# Mutating a minibinder against an anaerobic ribonucleoside-triphosphate reductase-activating protein

The target is the anaerobic ribonucleoside-triphosphate reductase-activating protein from Bacillota, or possibly one domain of it.

Target sequence: MKYAMIKPNDIVDGIGICVSFWVQGCCHYCDGCHNKETWDRDGGIDLPPSYIEDIIQLLQKNGVKRNLSILGGEPLTEYNVPIVYMLVKMVKKALSDTKIFLWTGFTFEKLLHSKNSYIVSLIQSLDVLIDGKFELENRDITLWLRGSPNQRVIDVQASLKSGETCLLDREIY

Starting binder sequence: RFSYENLSPKAREVLEKFAKYLLERQGLDLDSESTQEFKEDFFEEFFEYYGEDDLLEQYEKFR

Predicted complex (target, then binder):
Amino acid sequence: MKYAMIKPNDIVDGIGICVSFWVQGCCHYCDGCHNKETWDRDGGIDLPPSYIEDIIQLLQKNGVKRNLSILGGEPLTEYNVPIVYMLVKMVKKALSDTKIFLWTGFTFEKLLHSKNSYIVSLIQSLDVLIDGKFELENRDITLWLRGSPNQRVIDVQASLKSGETCLLDREIY
Amino acid sequence: RFSYENLSPKAREVLEKFAKYLLERQGLDLDSESTQEFKEDFFEEFFEYYGEDDLLEQYEKFR
């Protein structure tokens, strides 16, 4: 199993101070992708067996409370789902106050109806999902948490409660 | 290689304000050994991926 990198104090990719976990491997191959180095499944670094414990320690290091961002290549590829699922579940169990953010090229509605129950359970555990493929022709560097306007910033828990897709408003969060 | 002393005076000022802002939002003691270690790590890690212009941009977006 491979991963691309871990940033312990990421203030760019997420909300607040985050540990950002960058997975390796992608199936979307978007034109103008900012993370092309993460496309090759065989690229990156060997994932240590202790990665969950390591990330839990980073989330609390120095008494600084951090959130968790999951991005990189595609976190929800067949081979990344087991890694990401276990991380999300164990972090929520150990640190119930930690917010978890995830970027995916898939869509929220399709993921909720996935036949893979691990994907459904994983999505239902998130606080914010940024869904949709990056579109180079519509690139806008001013957008909050996304690269093109077709992508959405979804309040997952509000969406699950209401039964309709609820977008997260930057000014409320 | 990161070197605090090689930063412009403006970049050093912004870097300190940024760290102070991040720690104060959580009610943390700015002068503790733990928060000083955080500042050193954050400063080094930021410049591993970004430059001085990126620092100024991120601070304006964050505050």

All structures and binding effects described here come from prediction, and none from measurement.

## Trial 1: F18Y, E45P and F46N

In the starting binder, Phe18 and Phe46 rest against target Ile11, while Glu45 touches target Pro8 and hydrogen-bonds to Asn9. What F18Y, E45P and F46N produce is much weaker predicted binding, so the starting design remains the parent sequence.

The variant cannot be placed reliably on the target. Proline lacks the backbone NH that a helix needs, so Pro45 may disrupt the second helix, although its effect cannot be separated from the other two.

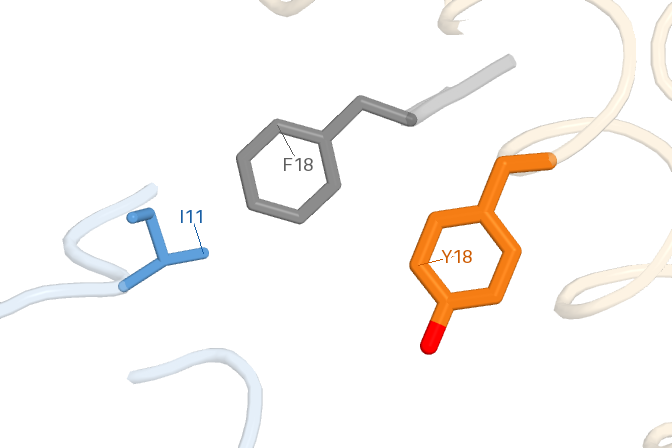
F18Y near target Ile11, with the variant laid onto the earlier pose; close-ups show old side chains in gray, new ones in orange and target residues in blue. Throughout, dashed lines are the polar contacts of just the one model drawn; the description keeps to bonds found in a majority of the models.

## Trial 2: L22Q

Leu22, in the binder's first helix, lies against target Ile11 and Ile17. Our model estimates that L22Q diminishes binding, and the mutation is dropped.

Gln22 still reaches Ile17 but no longer Ile11, and binder Phe62 loses touch with target Gly16. A polar amide is probably a poor partner for two isoleucines, which cannot replace the hydrogen bonds it makes with water.

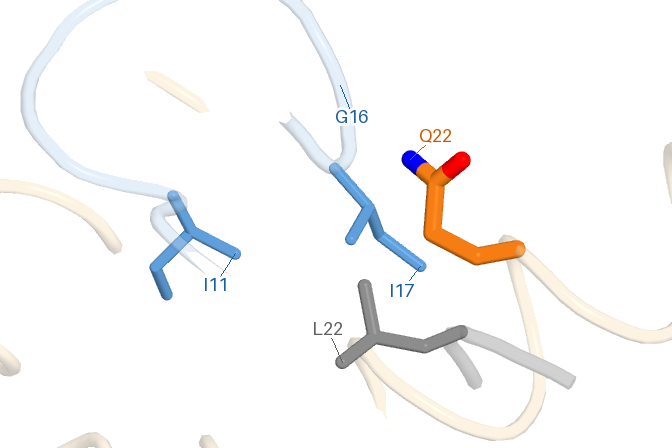
L22Q with target Ile11, Gly16 and Ile17.

## Trial 3: E37K, E45H and F62L

Binder Glu37 hydrogen-bonds to target Asn62, Glu45 engages Pro8 and Asn9, and Phe62 covers Gly16. The variant with E37K, E45H and F62L, set against the parent sequence, is a weaker predicted binder and is discarded.

Lys37 only grazes Asn62, His45 keeps Pro8 but not the bond to Asn9, and Leu62 touches Ile11 instead of Gly16. Binder Asp41 gains a bond to Asn9, which apparently does not compensate for the losses.

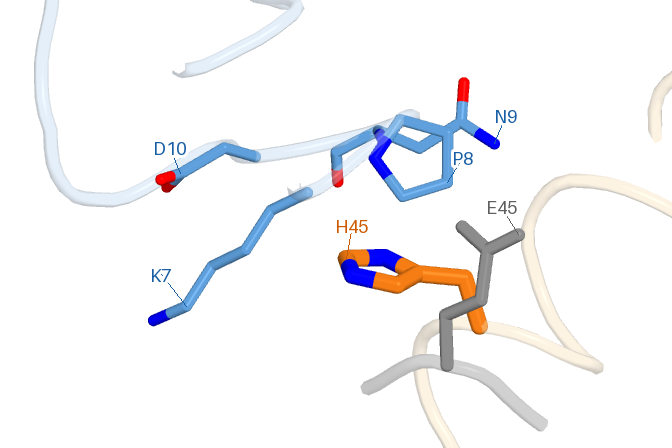
E45H with target Lys7, Pro8, Asn9 and Asp10.

## Trial 4: F18W, Q26R and K61N

Binder Phe18 touches target Ile11, and Gln26 lies along Lys65, hydrogen-bonding to its backbone. The binder's Lys61 just brushes target Ile141 and Arg170. F18W, Q26R and K61N together yield far weaker predicted binding, and the parent sequence stands.

No dependable complex emerges. Tryptophan may be too bulky beside Ile11, or Arg26 may be repelled by Lys65, but there are no contacts to test either idea.

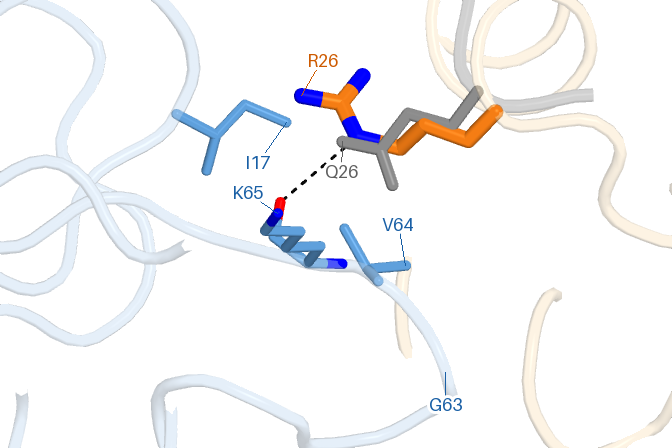
Q26R with target Ile17, Gly63, Val64 and Lys65.

## Trial 5: F46Q and Y49R

In the binder's second helix, Phe46 contacts target Ile11, and Tyr49 lies over the strand residues Met5 and Lys7. Our model estimates that F46Q with Y49R boosts binding. This variant becomes the parent sequence.

Gln46 retains the Ile11 contact and adds a hydrogen bond to the backbone of Asn9. Arg49 touches only Lys7, while binder Phe42 now reaches Ile17 and Tyr50 reaches Ile11. Glutamine plausibly suits a spot where hydrophobic surface borders an accessible backbone, though neither mutation is tested alone.

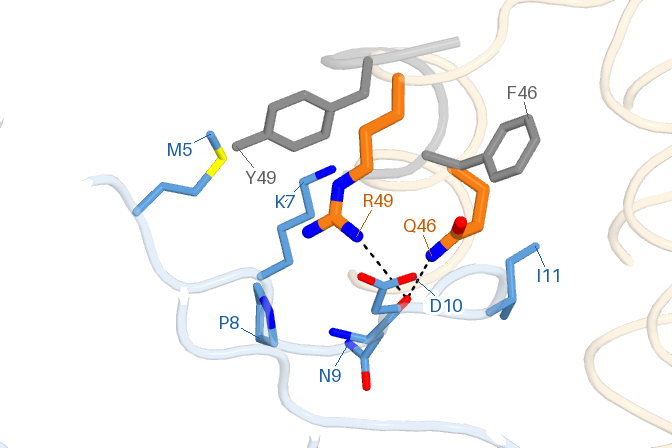
F46Q and Y49R with target Met5, Lys7, Pro8, Asn9, Asp10 and Ile11.

## Trial 6: E45Q and Y50E

Binder Glu45 is hydrogen-bonded to target Asn9, and Tyr50, in a loop, covers Ile11 and Val12. Compared with the parent sequence, the variant with E45Q and Y50E is predicted to bind more weakly. Neither mutation is kept.

Gln45 preserves the hydrogen bond and also touches Pro8, whereas Glu50 makes no lasting contact. Exchanging an aromatic ring for a charge beside two hydrophobic residues therefore looks like the likelier cause.

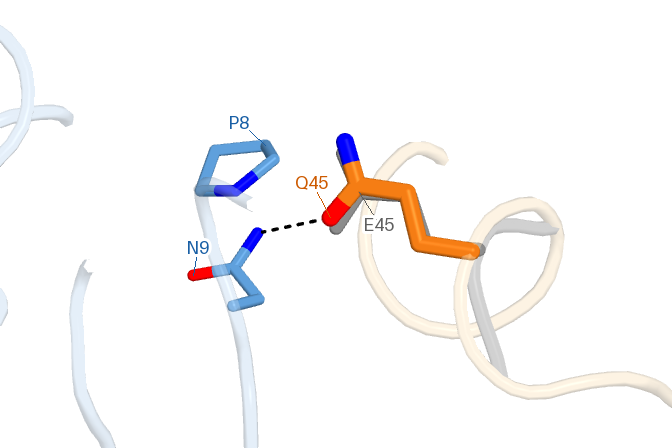
E45Q with target Pro8 and Asn9.

## Trial 7: Q58L

Gln58, in the binder's third helix, now only skims target Ile11 and Val12. What Q58L produces is weaker predicted binding, so glutamine stays.

Leu58 grazes Val12 alone, and across the interface binder Ser34 and Glu37 lose their hydrogen bonds to target Asn62. Leucine seems to add hydrophobicity without fitting this surface, perhaps shifting how the whole binder sits.

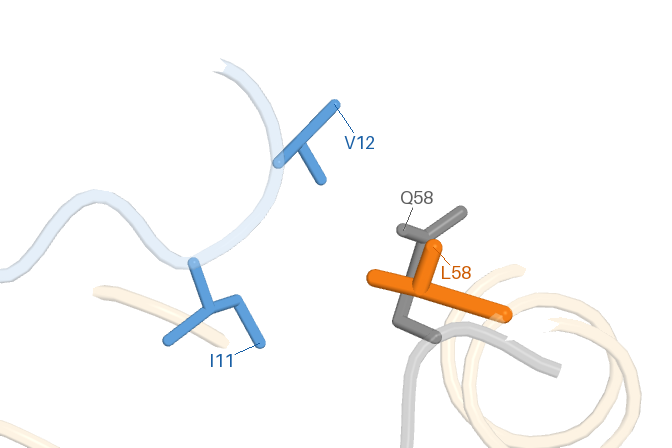
Q58L with target Ile11 and Val12.

## Trial 8: S34Y and F62V

Binder Ser34 nestles against target Asn62 and bonds to it through its own backbone, while Phe62 spans Ile11 and Gly16. Our model estimates that S34Y with F62V greatly diminishes binding, and both are left behind.

Tyr34 hardly reaches Asn62, and Glu37 loses its bond there too. Val62 keeps Ile11 and gains a backbone hydrogen bond to target Arg170, but gives up Gly16. Position 34 may need a small residue for close approach, and position 62 a larger one for reach.

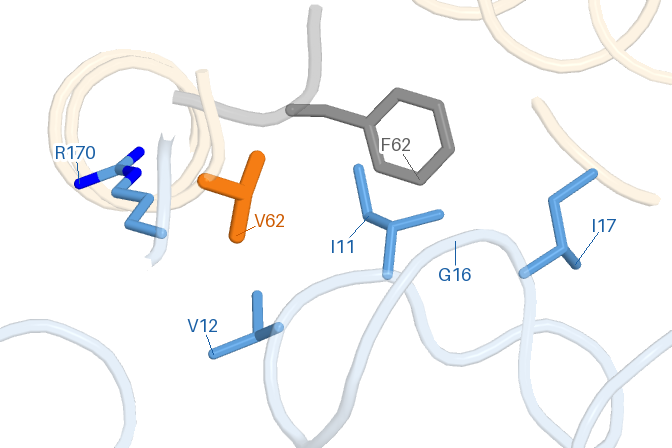
F62V with target Ile11, Val12, Gly16, Ile17 and Arg170.

## Trial 9: F18T

Binder Phe18 presses on target Ile11. The F18T variant, set against the parent sequence, is a weaker predicted binder and is not adopted.

Thr18 makes only glancing contact with Ile11. Binder Phe42 also loses Ile17, and Ser34 loses Asn62. This single mutation suggests that the phenyl ring supplies reach and nonpolar surface that a short, polar side chain cannot.

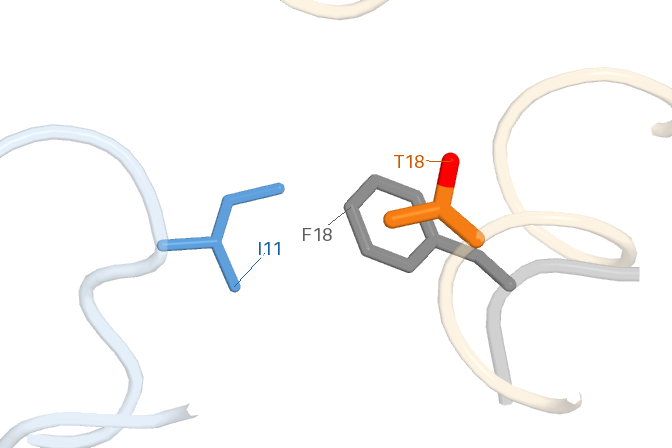
F18T with target Ile11.

## Trial 10: F18L, D41V and Y50W

Binder Phe18 and Tyr50 both contact target Ile11, Tyr50 also meets Val12, and Asp41 forms a salt bridge with target Lys61. F18L, D41V and Y50W give much weaker predicted binding, leaving the parent sequence unchanged.

Leu18 has no persistent partner, Val41 merely brushes Asn9, and Trp50 retains only Val12. Losing the charge pair and much of the cover on Ile11 could each contribute.

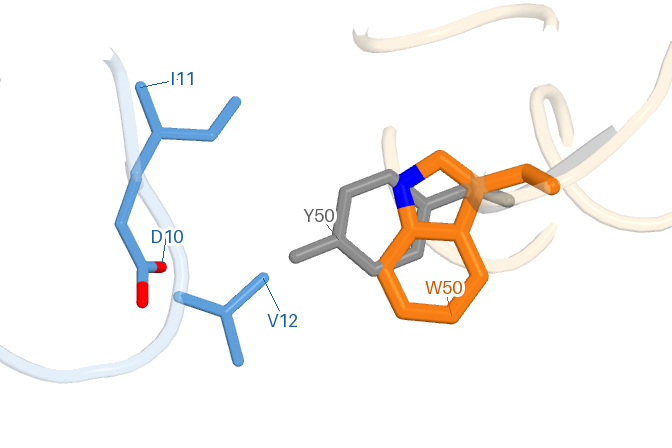
Y50W with target Asp10, Ile11 and Val12.

## Trial 11: F42L and E45D

Binder Phe42 bridges target Ile11 and Ile17, and Glu45 bonds to Asn9. Our model estimates that F42L with E45D sharply reduces binding, so the pair is set aside.

Asp45 still hydrogen-bonds to Asn9 and touches Pro8, but Leu42 only skims Asn9 and Ile11. Binder Tyr50 and Phe62 also lose Ile11. The smaller leucine may leave a gap that loosens the hydrophobic cluster, although this trial does not isolate it.

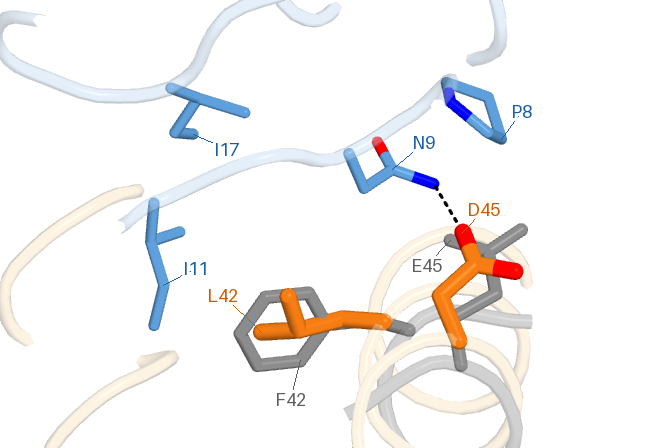
F42L and E45D with target Pro8, Asn9, Ile11 and Ile17.

## Trial 12: Q26E, E45T and F62Y

Binder Gln26 bonds to the backbone of target Lys65, Glu45 bonds to Asn9, and Phe62 rests on Ile11 and Gly16. The variant with Q26E, E45T and F62Y is a far weaker predicted binder than the parent sequence and is discarded.

Its position on the target is too uncertain for contacts to explain the result. In general, glutamate lacks glutamine's hydrogen-bond donor, threonine is less favorable in helices, and tyrosine brings a hydroxyl that needs a partner.

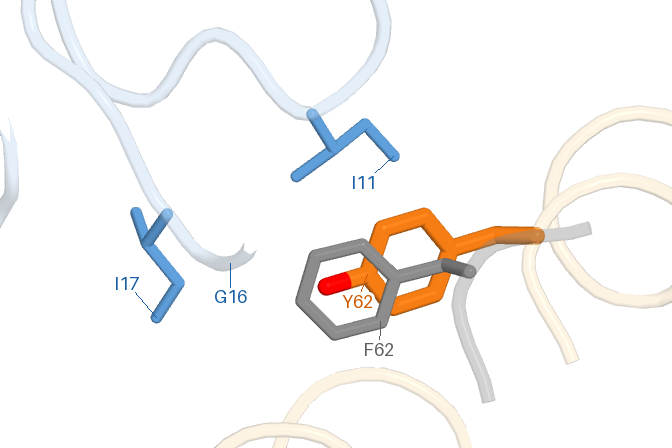
F62Y with target Ile11, Gly16 and Ile17.

## Trial 13: Q58I

Binder Gln58 has only slight contact with target Ile11 and Val12. What Q58I produces is tighter predicted binding, and the variant becomes the parent sequence.

Ile58 settles against both residues. Binder Arg49 trades its Lys7 contact for a hydrogen bond to the backbone of Pro8, while Phe42 loses Ile17 and Tyr50 loses Ile11. Leucine has the same size and fares worse here, so shape probably matters: isoleucine branches closer to the backbone, which may put its bulk where this surface can use it.

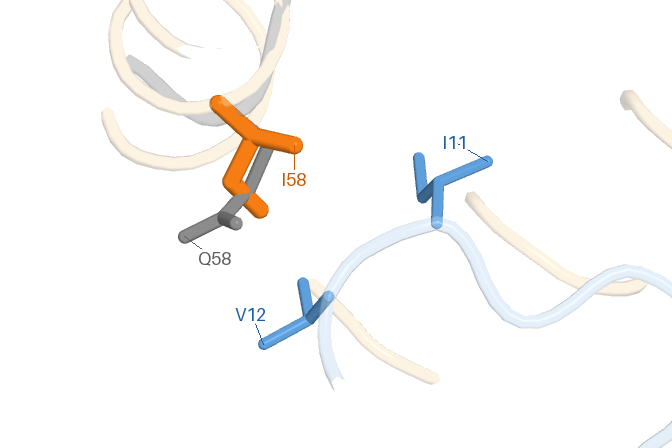
Q58I with target Ile11 and Val12.

## Trial 14: Q26Y and K61F

Binder Gln26 holds the backbone of target Lys65, and the binder's Lys61 hydrogen-bonds through its own backbone to target Arg170. Our model estimates that Q26Y with K61F greatly weakens binding. Neither is carried forward.

The model finds no convincing binding arrangement. Every variant that replaces Gln26 behaves this way, which hints that its amide matters, but each also carries other mutations.

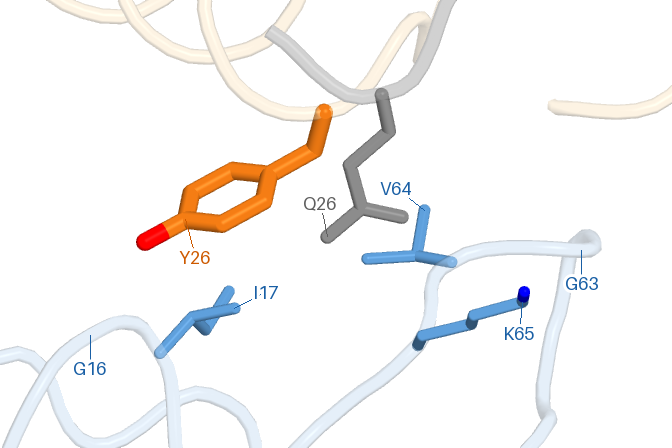
Q26Y, with the variant laid onto the earlier pose, beside target Gly16, Ile17, Gly63, Val64 and Lys65.

## Trial 15: E37W and F42L

Binder Glu37 hydrogen-bonds to target Asn62, and Phe42 sits against Ile11. Set against the parent sequence, the variant with E37W and F42L is a much weaker predicted binder, and it is dropped.

Its placement is unreliable, so the cause is uncertain. F42L is shared with the large loss in trial 11, which casts suspicion on it, though a bulky Trp37 could also disturb the contact with Asn62.

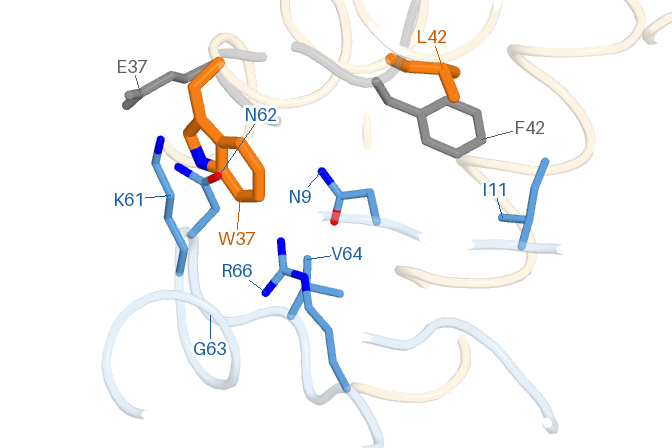
E37W and F42L, with the variant laid onto the earlier pose, beside target Asn9, Ile11, Lys61, Asn62, Gly63, Val64 and Arg66.

## Trial 16: L22I, S34A and F43A

Binder Leu22 contacts target Ile17, Ser34 touches Asn62 and bonds to it through the backbone, and Phe43 has no regular target partner. L22I, S34A and F43A together produce tighter predicted binding. All three enter the parent sequence.

Ile22 and Ala34 keep their predecessors' contacts, since a backbone bond needs no serine hydroxyl, and Ala43 stays clear of the target. Binder Phe42 regains Ile17, and Arg49 leaves the backbone of target Pro8 and Asn9 for the like-charged Lys7. These contacts do not clearly explain the gain. Alanine's preference for helices may help, but no single mutation can be credited.

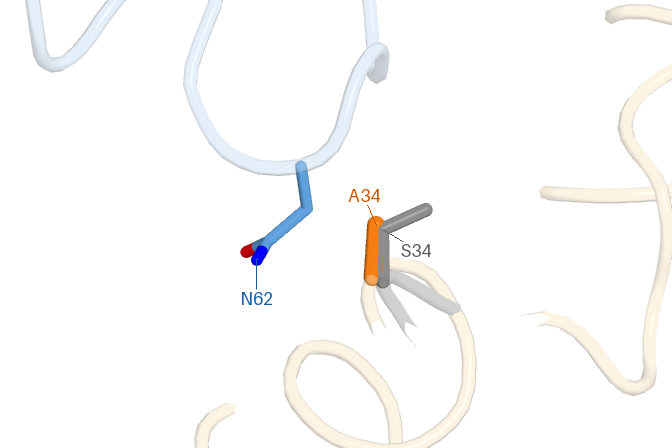
S34A with target Asn62.

## Trial 17: E40L and D53E

Neither Glu40 nor Asp53 of the binder makes sustained contact with the target. Our model estimates that E40L with D53E leaves binding essentially unchanged, and the parent sequence is retained.

Leu40 and Glu53 also stay out of the interface, which probably explains why even swapping a charge for a hydrophobic group has so little effect.

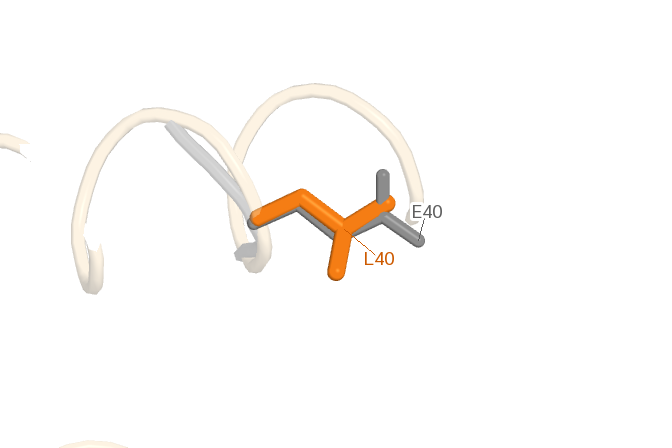
E40L, with no target residue close enough to be drawn.

## Trial 18: E13R

Glu13, in the binder's first helix, has no stable target contact. The E13R variant is predicted to bind about as well as the parent sequence and is not taken up.

Arg13 finds no partner either. The site is presumably too far from the target for a charge reversal to matter.

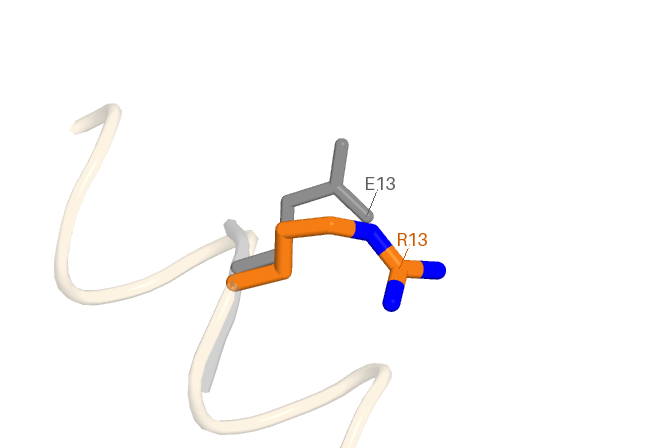
E13R, with no target residue near enough to be shown.

## Trial 19: R49A

Binder Arg49 lies against target Lys7, bringing two positive charges together. What R49A produces is roughly unaltered predicted binding, so arginine stays.

Ala49 makes no lasting target contact. Lost packing and relieved repulsion may cancel, or both may be minor. This hints that the gain in trial 5 owes more to Gln46, or to removing Tyr49, than to arginine itself.

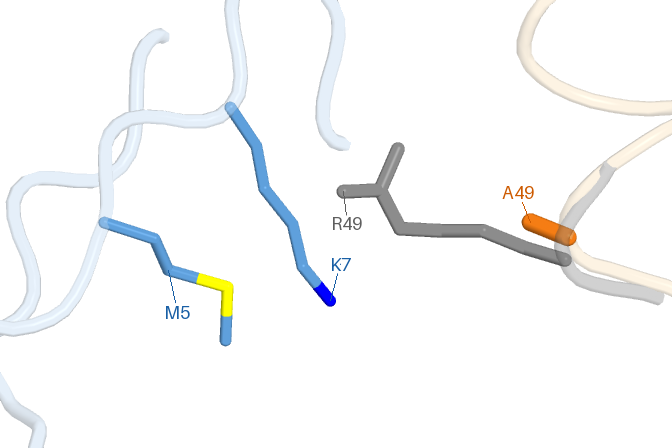
R49A with target Met5 and Lys7.

## The best design

The best design is the variant from trial 16, which carries L22I, S34A, F43A, F46Q, Y49R and Q58I. Its interface is modelled with confidence, and its predicted binding is far better than that of the starting design.

Final binder sequence: RFSYENLSPKAREVLEKFAKYILERQGLDLDSEATQEFKEDFAEEQFERYGEDDLLEIYEKFR

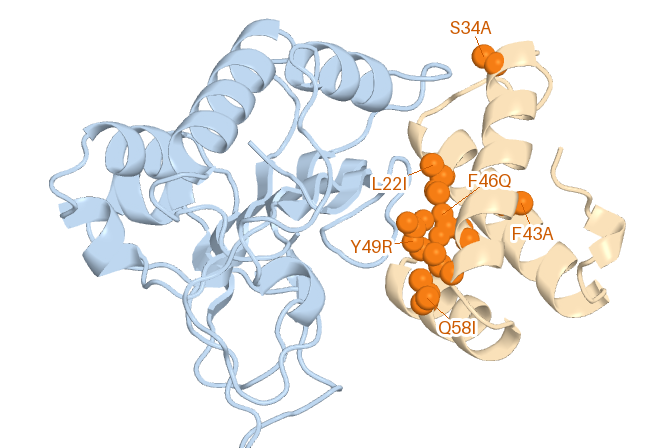
The whole final complex, with the target in pale blue, the binder in pale orange and side chains that differ from the start as orange spheres.

## What this target wants from a binder

The predictions favor a closely fitted hydrophobic cover over target Ile11, Val12, Gly16 and Ile17. The binder supplies it with phenylalanines at 18, 42 and 62, an aliphatic residue at 22, tyrosine at 50 and isoleucine at 58. Single mutations give the clearest evidence, favoring Phe18 over threonine, Leu22 over glutamine, and Ile58 over both glutamine and leucine.

Around that patch, the favored designs offer matched polar partners: Glu45 for target Asn9, Gln46 for its backbone, Asp41 for target Lys61, Glu37 for Asn62 and Gln26 for the backbone of Lys65. A small residue at 34 sits close to Asn62, while binder Leu28 and Phe38 cover Val64. Support for these choices comes from modelled contacts and combined mutations, so it is less certain.

Binder positions 13, 40, 49 and 53 appear tolerant of the changes tried. The predictions argue against shrinking the phenylalanines at 18, 42 and 62, putting a polar residue at 22 or a charge at 50, crowding Asn62 with large rings, placing proline within the second helix, or giving up the salt bridge and hydrogen bonds at the rim.